# Editing an antibody Fv against a carrier domain-containing protein

The target is a carrier domain-containing protein from Eubacteriales, possibly a single domain of it: MEKEQIVTKLTEVIHDVLPELDEVDMHANMVNEYGVNSVSLIRLLVAAESKFDISFTDYELALSDYDSFSDIAAVIAEKLA

The starting Fv, with heavy (H:) and light (L:) chains each numbered sequentially, is: VH: QVQLVQSGPEVKKPGTSMKISCKASGFTFTNYYVQWVRQARGQRLEWIGWILFDFAFDNYAQKFQERVTITRDMSTSTAYMELSSLRSEDTAVYYCAANTRPQRAFNYWGQGTLVTVSS VL: DIQMTQSPSSLSASVGDRVTITCRASQSVYDRLNWYQQKPGRAPKLLIYAASSLHSGVPSRFSGSGSGTDFTLTISSLQPEDFATYYCQQIRPSRTTFGQGTKLEIK

The predicted pose of the binder on its target:
């Protein structure tokens, strides 16, 4: 799966979990710009597990490891490889 | 066996751009990150950004986001960092480093590239 | 960004001394804290990762401790080759930051 496909699928997950968002900047701070908190982050990551057919470890589910959606996309890419 | 070899020193005029290469060899991992860090004389280490080598996902320190582009060429196992609109404050040694996750320690470092910006 | 403050900025010590260097984060970074040694003209070298884990090939006289906001690097018996500048680095968010460094000089 290539970068563009990952971004497309992740954007679908973002809109499913955070339907109030329109365009998202993949490099923006999720907390500051989009109000992502630990609850919405976990819901996003769980939805991504289903969308991409992957599993996150407990370490990867920690909020402190993600600043932007690009960080999440990079972890998804690691899991798919 | 893991090595990061950077391009040579550069002297640039203010307002121009510079681009440094970082060639990786001896890596047996997929999904490694190339990190870019700089250090002006007598100053702290300053993180610039990273690229996930295999997929080209990237991220940048806020300070550099408007002027920096990090790219890579998979066929040569080389990452690049380009900094535009150079000023004298950008004079520093620029390092590439590598790790298997962006939140992990930088356990491999290039030799450093001195970039001097002077009029 | 998370500010990292090291203490002291510099210190002098004798061979054989026990040396401690501290690092304070402006907010909790849990155990996501690394320590590096840098000698003049060289790239930094990883010493400690995850606050207390010794990197491969690093002498056992180096140790790290702490969690949250307060961290310590300890050299149990200072050797002549240990004069260098030491940096902490937080890696809690993907946008990592380094402390200002602690220069260790040997008397």

All structures and outcomes here come from computation, and none has been measured experimentally.

Trial 1. The edits are L:R32W and L:S94H. L:Arg32 lies against target Tyr59 and forms a salt bridge with Asp65, while L:Ser94 hydrogen-bonds to Asp71 (unprefixed residues are always the target's). The variant underperforms in silico, so the starting design remains the reference. L:Trp32 still meets Tyr59 but cannot pair with Asp65, which turns to L:Arg92. L:His94 rests against Tyr66 and Asp71 without the hydrogen bond. Trading polar partners for ring contacts probably suits this acidic patch poorly, though either edit could be responsible.

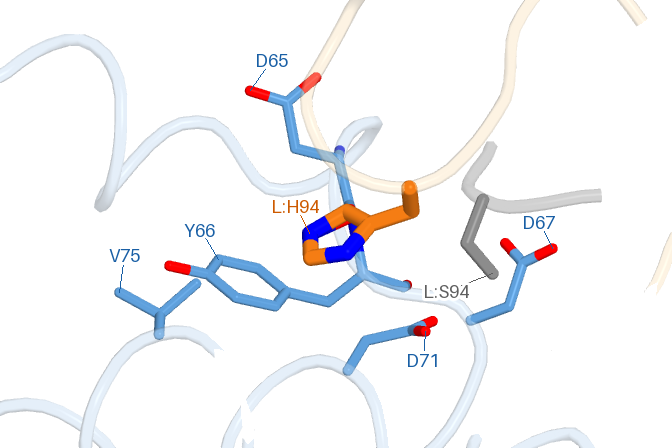
The L:S94H edit near target Asp65, Tyr66, Asp67, Asp71 and Val75, with the old side chain gray, the new one orange and the target's residues blue. Here and below, any dashes link polar atoms that lie close in one sampled model; the discussion ignores those that don't recur across predictions.

Trial 2. H:A56G is paired with L:P93S. H:Ala56, in CDR-H2, hydrogen-bonds to Lys3 through its backbone, and L:Pro93, in CDR-L3, only grazes Ser64. The pair is predicted to be advantageous and becomes the reference. H:Gly56 keeps the backbone bond, which needs no side chain, and L:Ser93 adds a hydrogen bond to Asp67. A hydroxyl beside a carboxylate is a plausible source of the gain, but both edits also loosen their loops, and their effects cannot be separated.

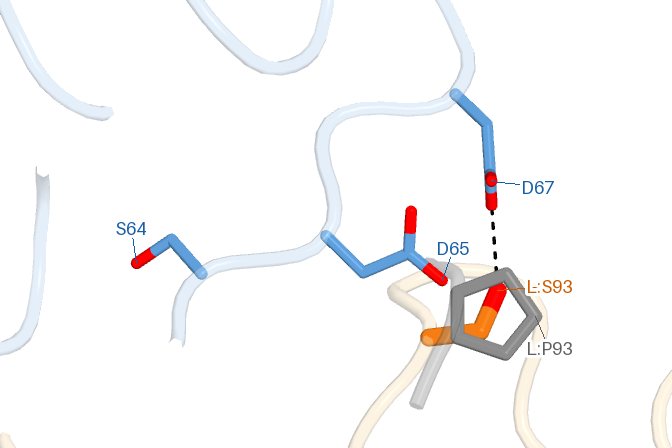
The L:P93S edit beside target Ser64, Asp65 and Asp67.

Trial 3. This trial combines H:N59H with L:Y30R. In the reference, H:Asn59 hydrogen-bonds to Ser68 and Asp71, whereas L:Tyr30, in CDR-L1, has no lasting contact with the target. Predicted affinity is much lower, and neither edit is kept. The model cannot place the variant reliably, so there are no new contacts to interpret. Disturbing the asparagine's bonds may contribute, but the cause is unresolved.

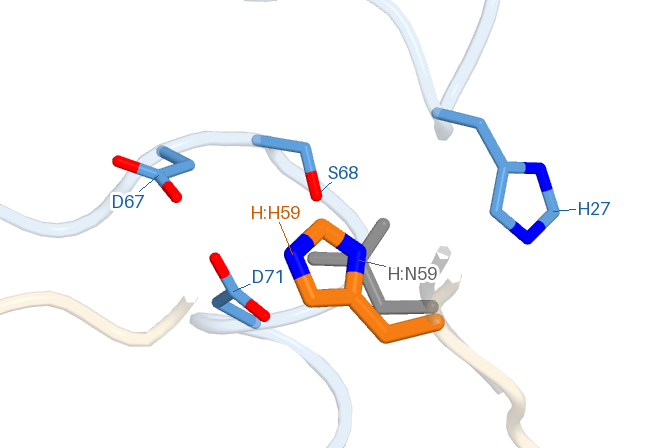
The H:N59H edit with target His27, Asp67, Ser68 and Asp71.

Trial 4. Now H:N59H is made alone, again replacing the amide that bonds to Ser68 and Asp71. It is predicted to be deleterious, and the reference stands. H:His59 lies against Asp67 and Asp71 but hydrogen-bonds to neither. Elsewhere, L:Arg95 gains a salt bridge with Asp67 and H:Asn31 loses touch with Glu78. In this setting the ring seems to occupy a polar site without replacing the bonds that asparagine made.

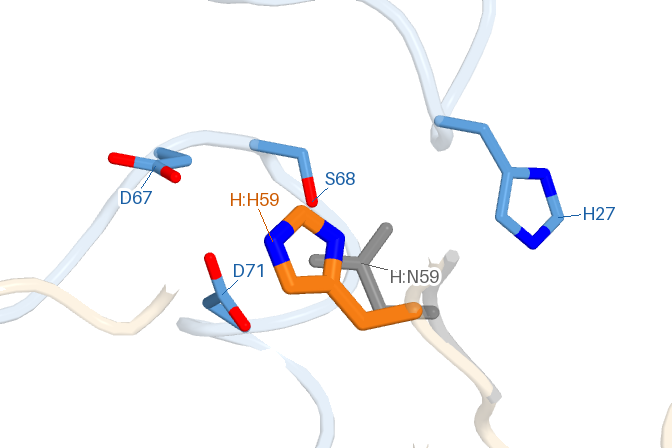
The H:N59H edit among target His27, Asp67, Ser68 and Asp71.

Trial 5. The edits are H:R101M and L:Y30R. H:Arg101, in CDR-H3, lies along Glu78 and forms a salt bridge with it, while L:Tyr30 has no regular partner. The variant underperforms by a wide margin in silico and is set aside. H:Met101 only brushes Glu60 and Glu78, and L:Arg30 makes glancing contact with Ala62 and Leu63. Methionine is long and flexible like arginine but uncharged, so the missing salt bridge is a likely cost, although this pair does not isolate it.

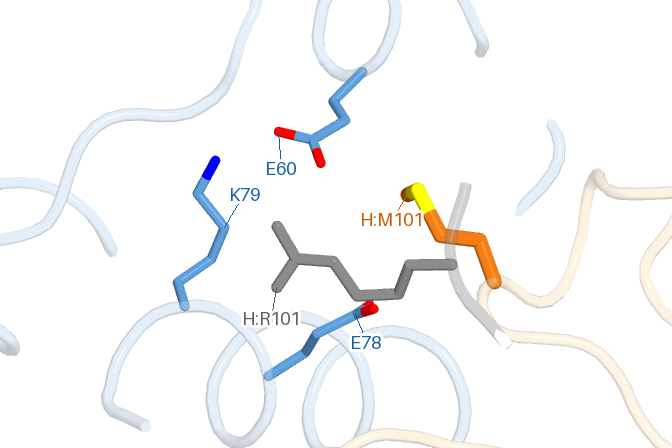
The H:R101M edit near target Glu60, Glu78 and Lys79.

Trial 6. H:Y33F and H:F57L change two aromatic residues. H:Tyr33, in CDR-H1, touches Glu78 and hydrogen-bonds to it. H:Phe57 covers a largely nonpolar helical surface formed by Lys3, Ile6, Val7, Ala73, Ala74 and Ala77. The combination is predicted to be severely damaging and is dropped. No dependable bound arrangement emerges, so any explanation rests on the old contacts. Phenylalanine lacks the hydroxyl that bonds to Glu78, and leucine offers less surface than the ring it replaces. Either loss could matter.

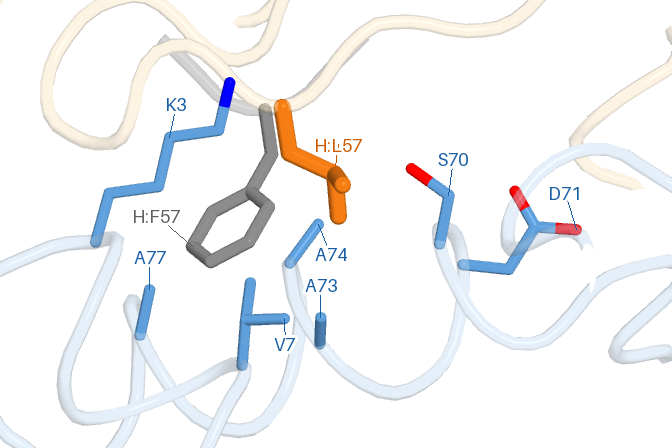
The H:F57L edit, laid onto the reference pose, with target Lys3, Val7, Ser70, Asp71, Ala73, Ala74 and Ala77.

Trial 7. H:N59H and H:R101M are made together, replacing the residue that bonds to Ser68 and Asp71 and the one that pairs with Glu78. Predicted affinity is far lower, leaving the reference unchanged. The variant's position on the target is too uncertain for its contacts to be read. Altering polar links at separate parts of the interface may leave too little to fix the Fv's orientation.

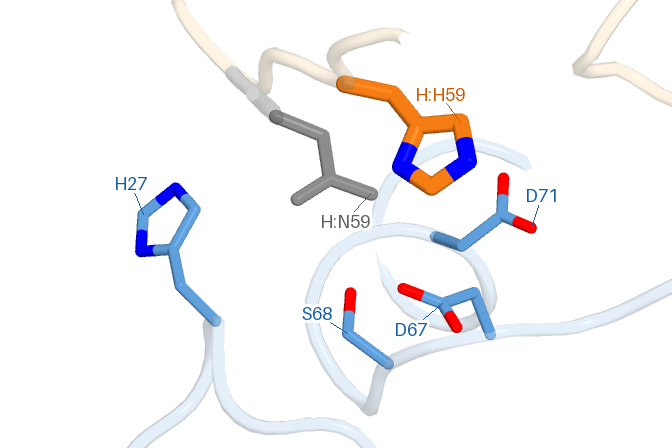
The H:N59H edit shown with target His27, Asp67, Ser68 and Asp71.

Trial 8. The single edit H:G56M puts a long side chain on a residue that meets the target only through a backbone hydrogen bond to Lys3. It is predicted to be strongly deleterious and is not kept. H:Met56 preserves that bond, and its side chain finds no partner. Farther off, H:Leu52 gains contact with Glu78 while H:Arg101 loses its salt bridge there. The local contacts do not explain so large a drop. Since alanine and glycine both serve here, extra bulk may shift the loop and the way the heavy chain sits.

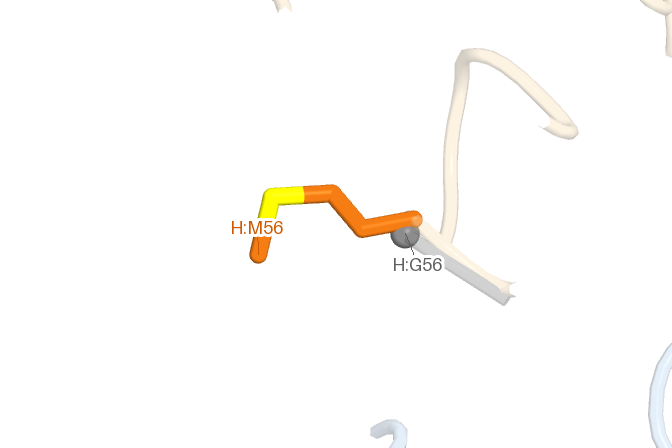
The H:G56M edit, with no target residue close enough to be drawn.

Trial 9. This variant carries H:R101M, L:Y30R and L:D31N. Of the original residues, only H:Arg101 engages the target consistently, through its contact and salt bridge with Glu78. In silico the variant greatly underperforms the reference, which is retained. H:Met101 touches Glu78 without the charge pairing, and H:Asn31 loses its contact with the same glutamate. L:Arg30 hydrogen-bonds to the backbone of Ala62, while L:Asn31 finds no steady partner. The new light-chain bond apparently cannot offset the weaker hold on Glu78.

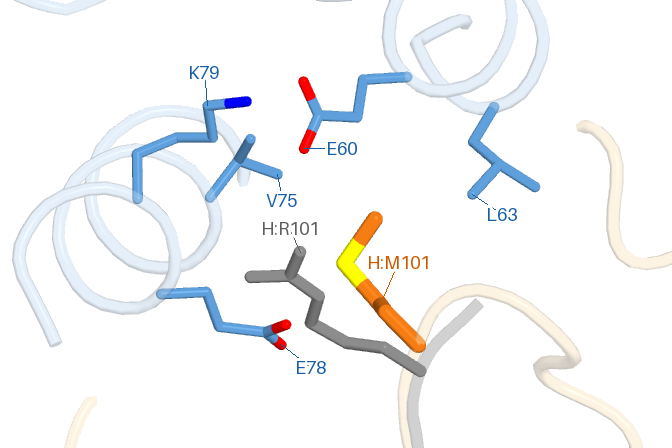
The H:R101M edit with target Glu60, Leu63, Val75, Glu78 and Lys79.

Trial 10. H:R101M is joined by L:R92T. The heavy-chain arginine pairs with Glu78, and the light-chain one just reaches Asp65. The edits are predicted to be highly damaging and are discarded. H:Met101 again touches Glu78 with no salt bridge, and L:Thr92 remains marginal at Asp65. L:Ser93 swaps its bond to Asp67 for a backbone bond to Asp65, L:Arg95 gains a salt bridge with Asp67, and H:Phe55 loses Ala81. Every variant with H:Met101 fares badly whatever accompanies it, which suggests that the arginine's charge matters, though the edit is never tested alone.

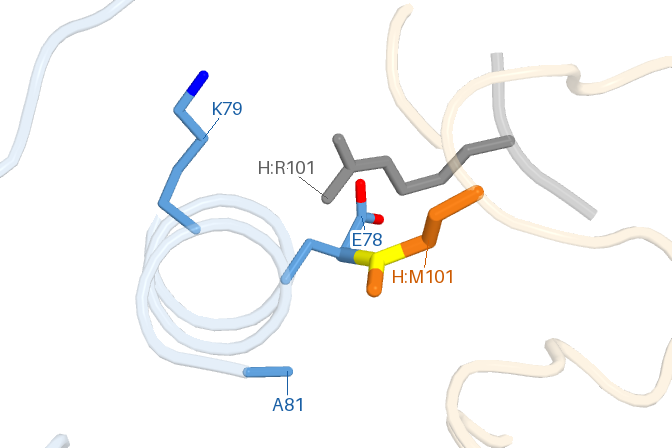
The H:R101M edit beside target Glu78, Lys79 and Ala81.

Trial 11. The edits are H:N107D, L:Y30R and L:S93I. Neither H:Asn107 nor L:Tyr30 holds a contact with the target, while L:Ser93 hydrogen-bonds to Asp67. This variant outperforms the reference in silico, and all three edits are carried forward. H:Asp107 still has no target partner, and L:Arg30 skims Asp58 and Tyr59. L:Ile93 settles against Glu60, Asp65, Tyr66 and Val75. Its neighbors L:Arg92 and L:Ser94 gain hydrogen bonds to the backbones of Ser64 and Asp65 respectively, while H:Asp58 gives up its backbone bonds to His27 and Ser70. The branched, nonpolar isoleucine plausibly seats CDR-L3 more closely by reaching Tyr66 and Val75, but no edit here can be credited individually.

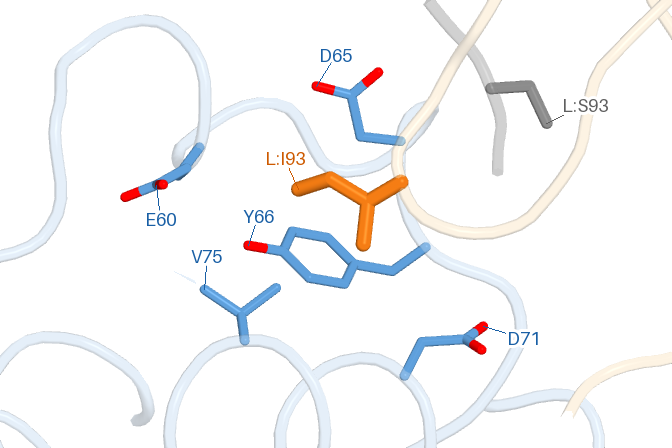
The L:S93I edit, with the old binder laid onto the new pose, among target Glu60, Asp65, Tyr66, Asp71 and Val75.

Trial 12. H:Y33D, H:L52V and L:S94D are made together. H:Tyr33 bonds to Glu78, and H:Leu52 rests on Ala74. L:Ser94 now bonds to the Asp65 backbone and to Asp67, and also touches Tyr66. Predicted affinity is much lower, so the reference stays. The model finds no trustworthy placement for this variant. Charge repulsion is a reasonable guess, since each new aspartate replaces a hydrogen-bond donor that faced a carboxylate. The shorter valine may also fall short of Ala74.

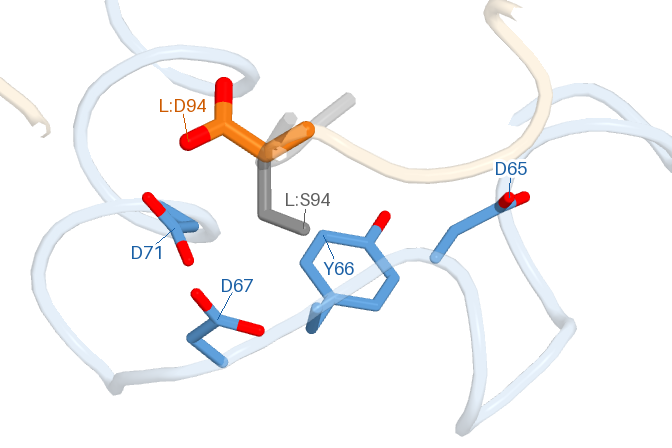
The L:S94D edit, laid onto the reference pose, with target Asp65, Tyr66, Asp67 and Asp71.

Trial 13. The pair is L:R32K and L:I93Y. L:Arg32 hydrogen-bonds to the Tyr59 backbone and forms a salt bridge with Asp65, while L:Ile93 sits among Glu60, Asp65, Tyr66 and Val75. The variant is predicted to be markedly deleterious and is not adopted. L:Lys32 contacts and bonds to Tyr59 but loses the salt bridge despite keeping its charge. L:Tyr93 lies against Asp65 and Asp67, away from Tyr66 and Val75. The bonds from L:Arg92 and L:Ser94 to the target backbone disappear, and H:Asp58 regains its earlier ones. The fit seen in trial 11 seems to come undone, perhaps because tyrosine is too large or because lysine lacks arginine's reach.

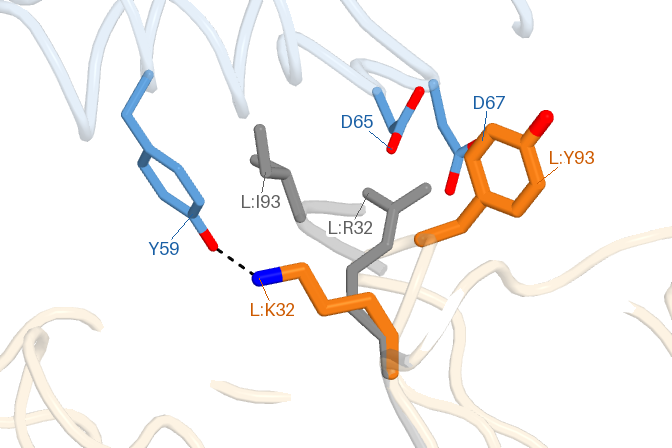
The L:I93Y and L:R32K edits, with the old binder laid onto the new pose, near target Tyr59, Asp65 and Asp67.

Trial 14. H:N59H is made alone on the current reference, where H:Asn59 has only faint contact with Asp67 and Asp71. The edit is predicted to be beneficial, and the variant becomes the reference. H:His59 lies against Asp67 and hydrogen-bonds to both aspartates. In trial 4 the same edit displaced an asparagine that was making hydrogen bonds, and formed none itself. The edits of trial 11 appear to have shifted the geometry so that the larger histidine spans a gap that asparagine no longer can. An edit's value can therefore reverse when its surroundings change.

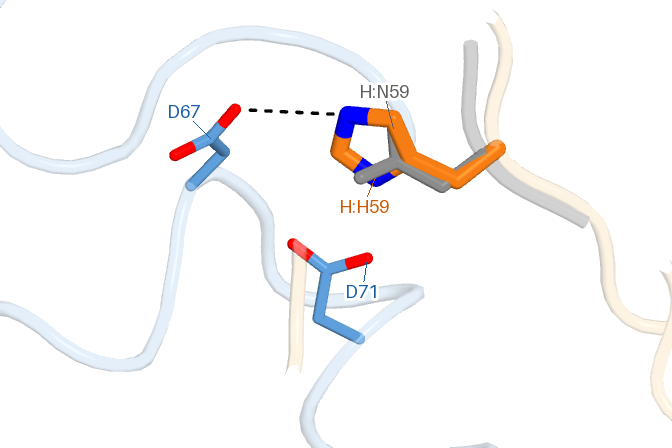
The H:N59H edit next to target Asp67 and Asp71.

Trial 15. H:Y33L replaces the tyrosine that lies against Glu78 and hydrogen-bonds to it. Predicted affinity is far lower, and the tyrosine is retained. H:Leu33 scarcely reaches Glu78, and a new salt bridge between L:Arg30 and Asp65 does not make up the difference. Leucine has neither the length nor the hydroxyl of tyrosine. This single edit isolates the position's importance, and the poor results of the variants carrying phenylalanine or aspartate fit a need for both features.

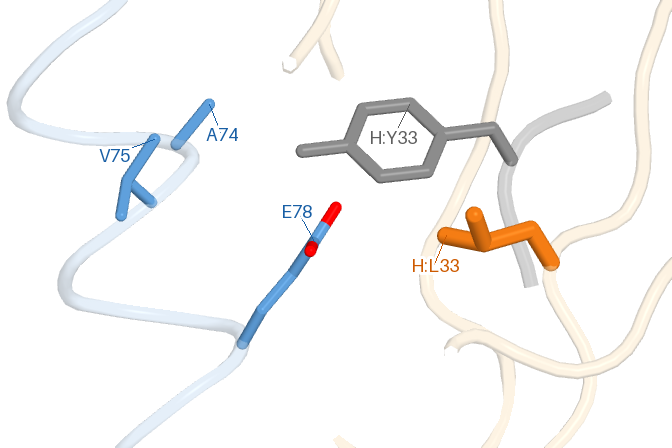
The H:Y33L edit near target Ala74, Val75 and Glu78.

The best design overall is that of trial 14, which far outperforms the start in silico and has a confidently modelled interface. It differs from the start by H:A56G, H:N59H, H:N107D, L:Y30R and L:P93I.

Its sequence is: VH: QVQLVQSGPEVKKPGTSMKISCKASGFTFTNYYVQWVRQARGQRLEWIGWILFDFGFDHYAQKFQERVTITRDMSTSTAYMELSSLRSEDTAVYYCAANTRPQRAFDYWGQGTLVTVSS VL: DIQMTQSPSSLSASVGDRVTITCRASQSVRDRLNWYQQKPGRAPKLLIYAASSLHSGVPSRFSGSGSGTDFTLTISSLQPEDFATYYCQQIRISRTTFGQGTKLEIK

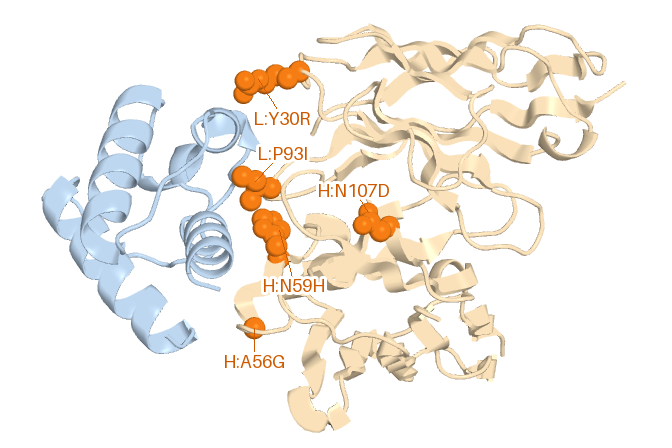
The whole final complex, with the target pale blue, the binder pale orange and the side chains that differ from the start as orange spheres.

The predictions favor a binder that covers the target's nonpolar helical surface and supplies hydrogen-bond donors and positive charge to its acidic residues. H:Phe55 and H:Phe57 lay aromatic rings over the region of Ile6, Val7 and Ala77, while H:Trp50 and H:Leu52 cover Ala74, although none of these is tested alone. Position H:56 does best when small. Glu78 is held by the hydroxyl of H:Tyr33 and by salt bridges from H:Arg101 and H:Arg104, even though H:Arg101 sits near the like charge of Lys79.

Around target residues 59 to 71, the predictions favor arginine at L:32 for Tyr59 and Asp65, isoleucine at L:93 for Tyr66 and Val75, and a small donor such as serine at L:94. L:Arg95 pairs with Asp67, and histidine at H:59 is favored where it can bond to Asp67 and Asp71, as it does after the edits of trial 11. The modelled results argue against bulk at H:56, large rings at L:93 or L:94, acidic side chains facing the target's carboxylates, and nonpolar replacements for the residues that hold Glu78 and Asp65.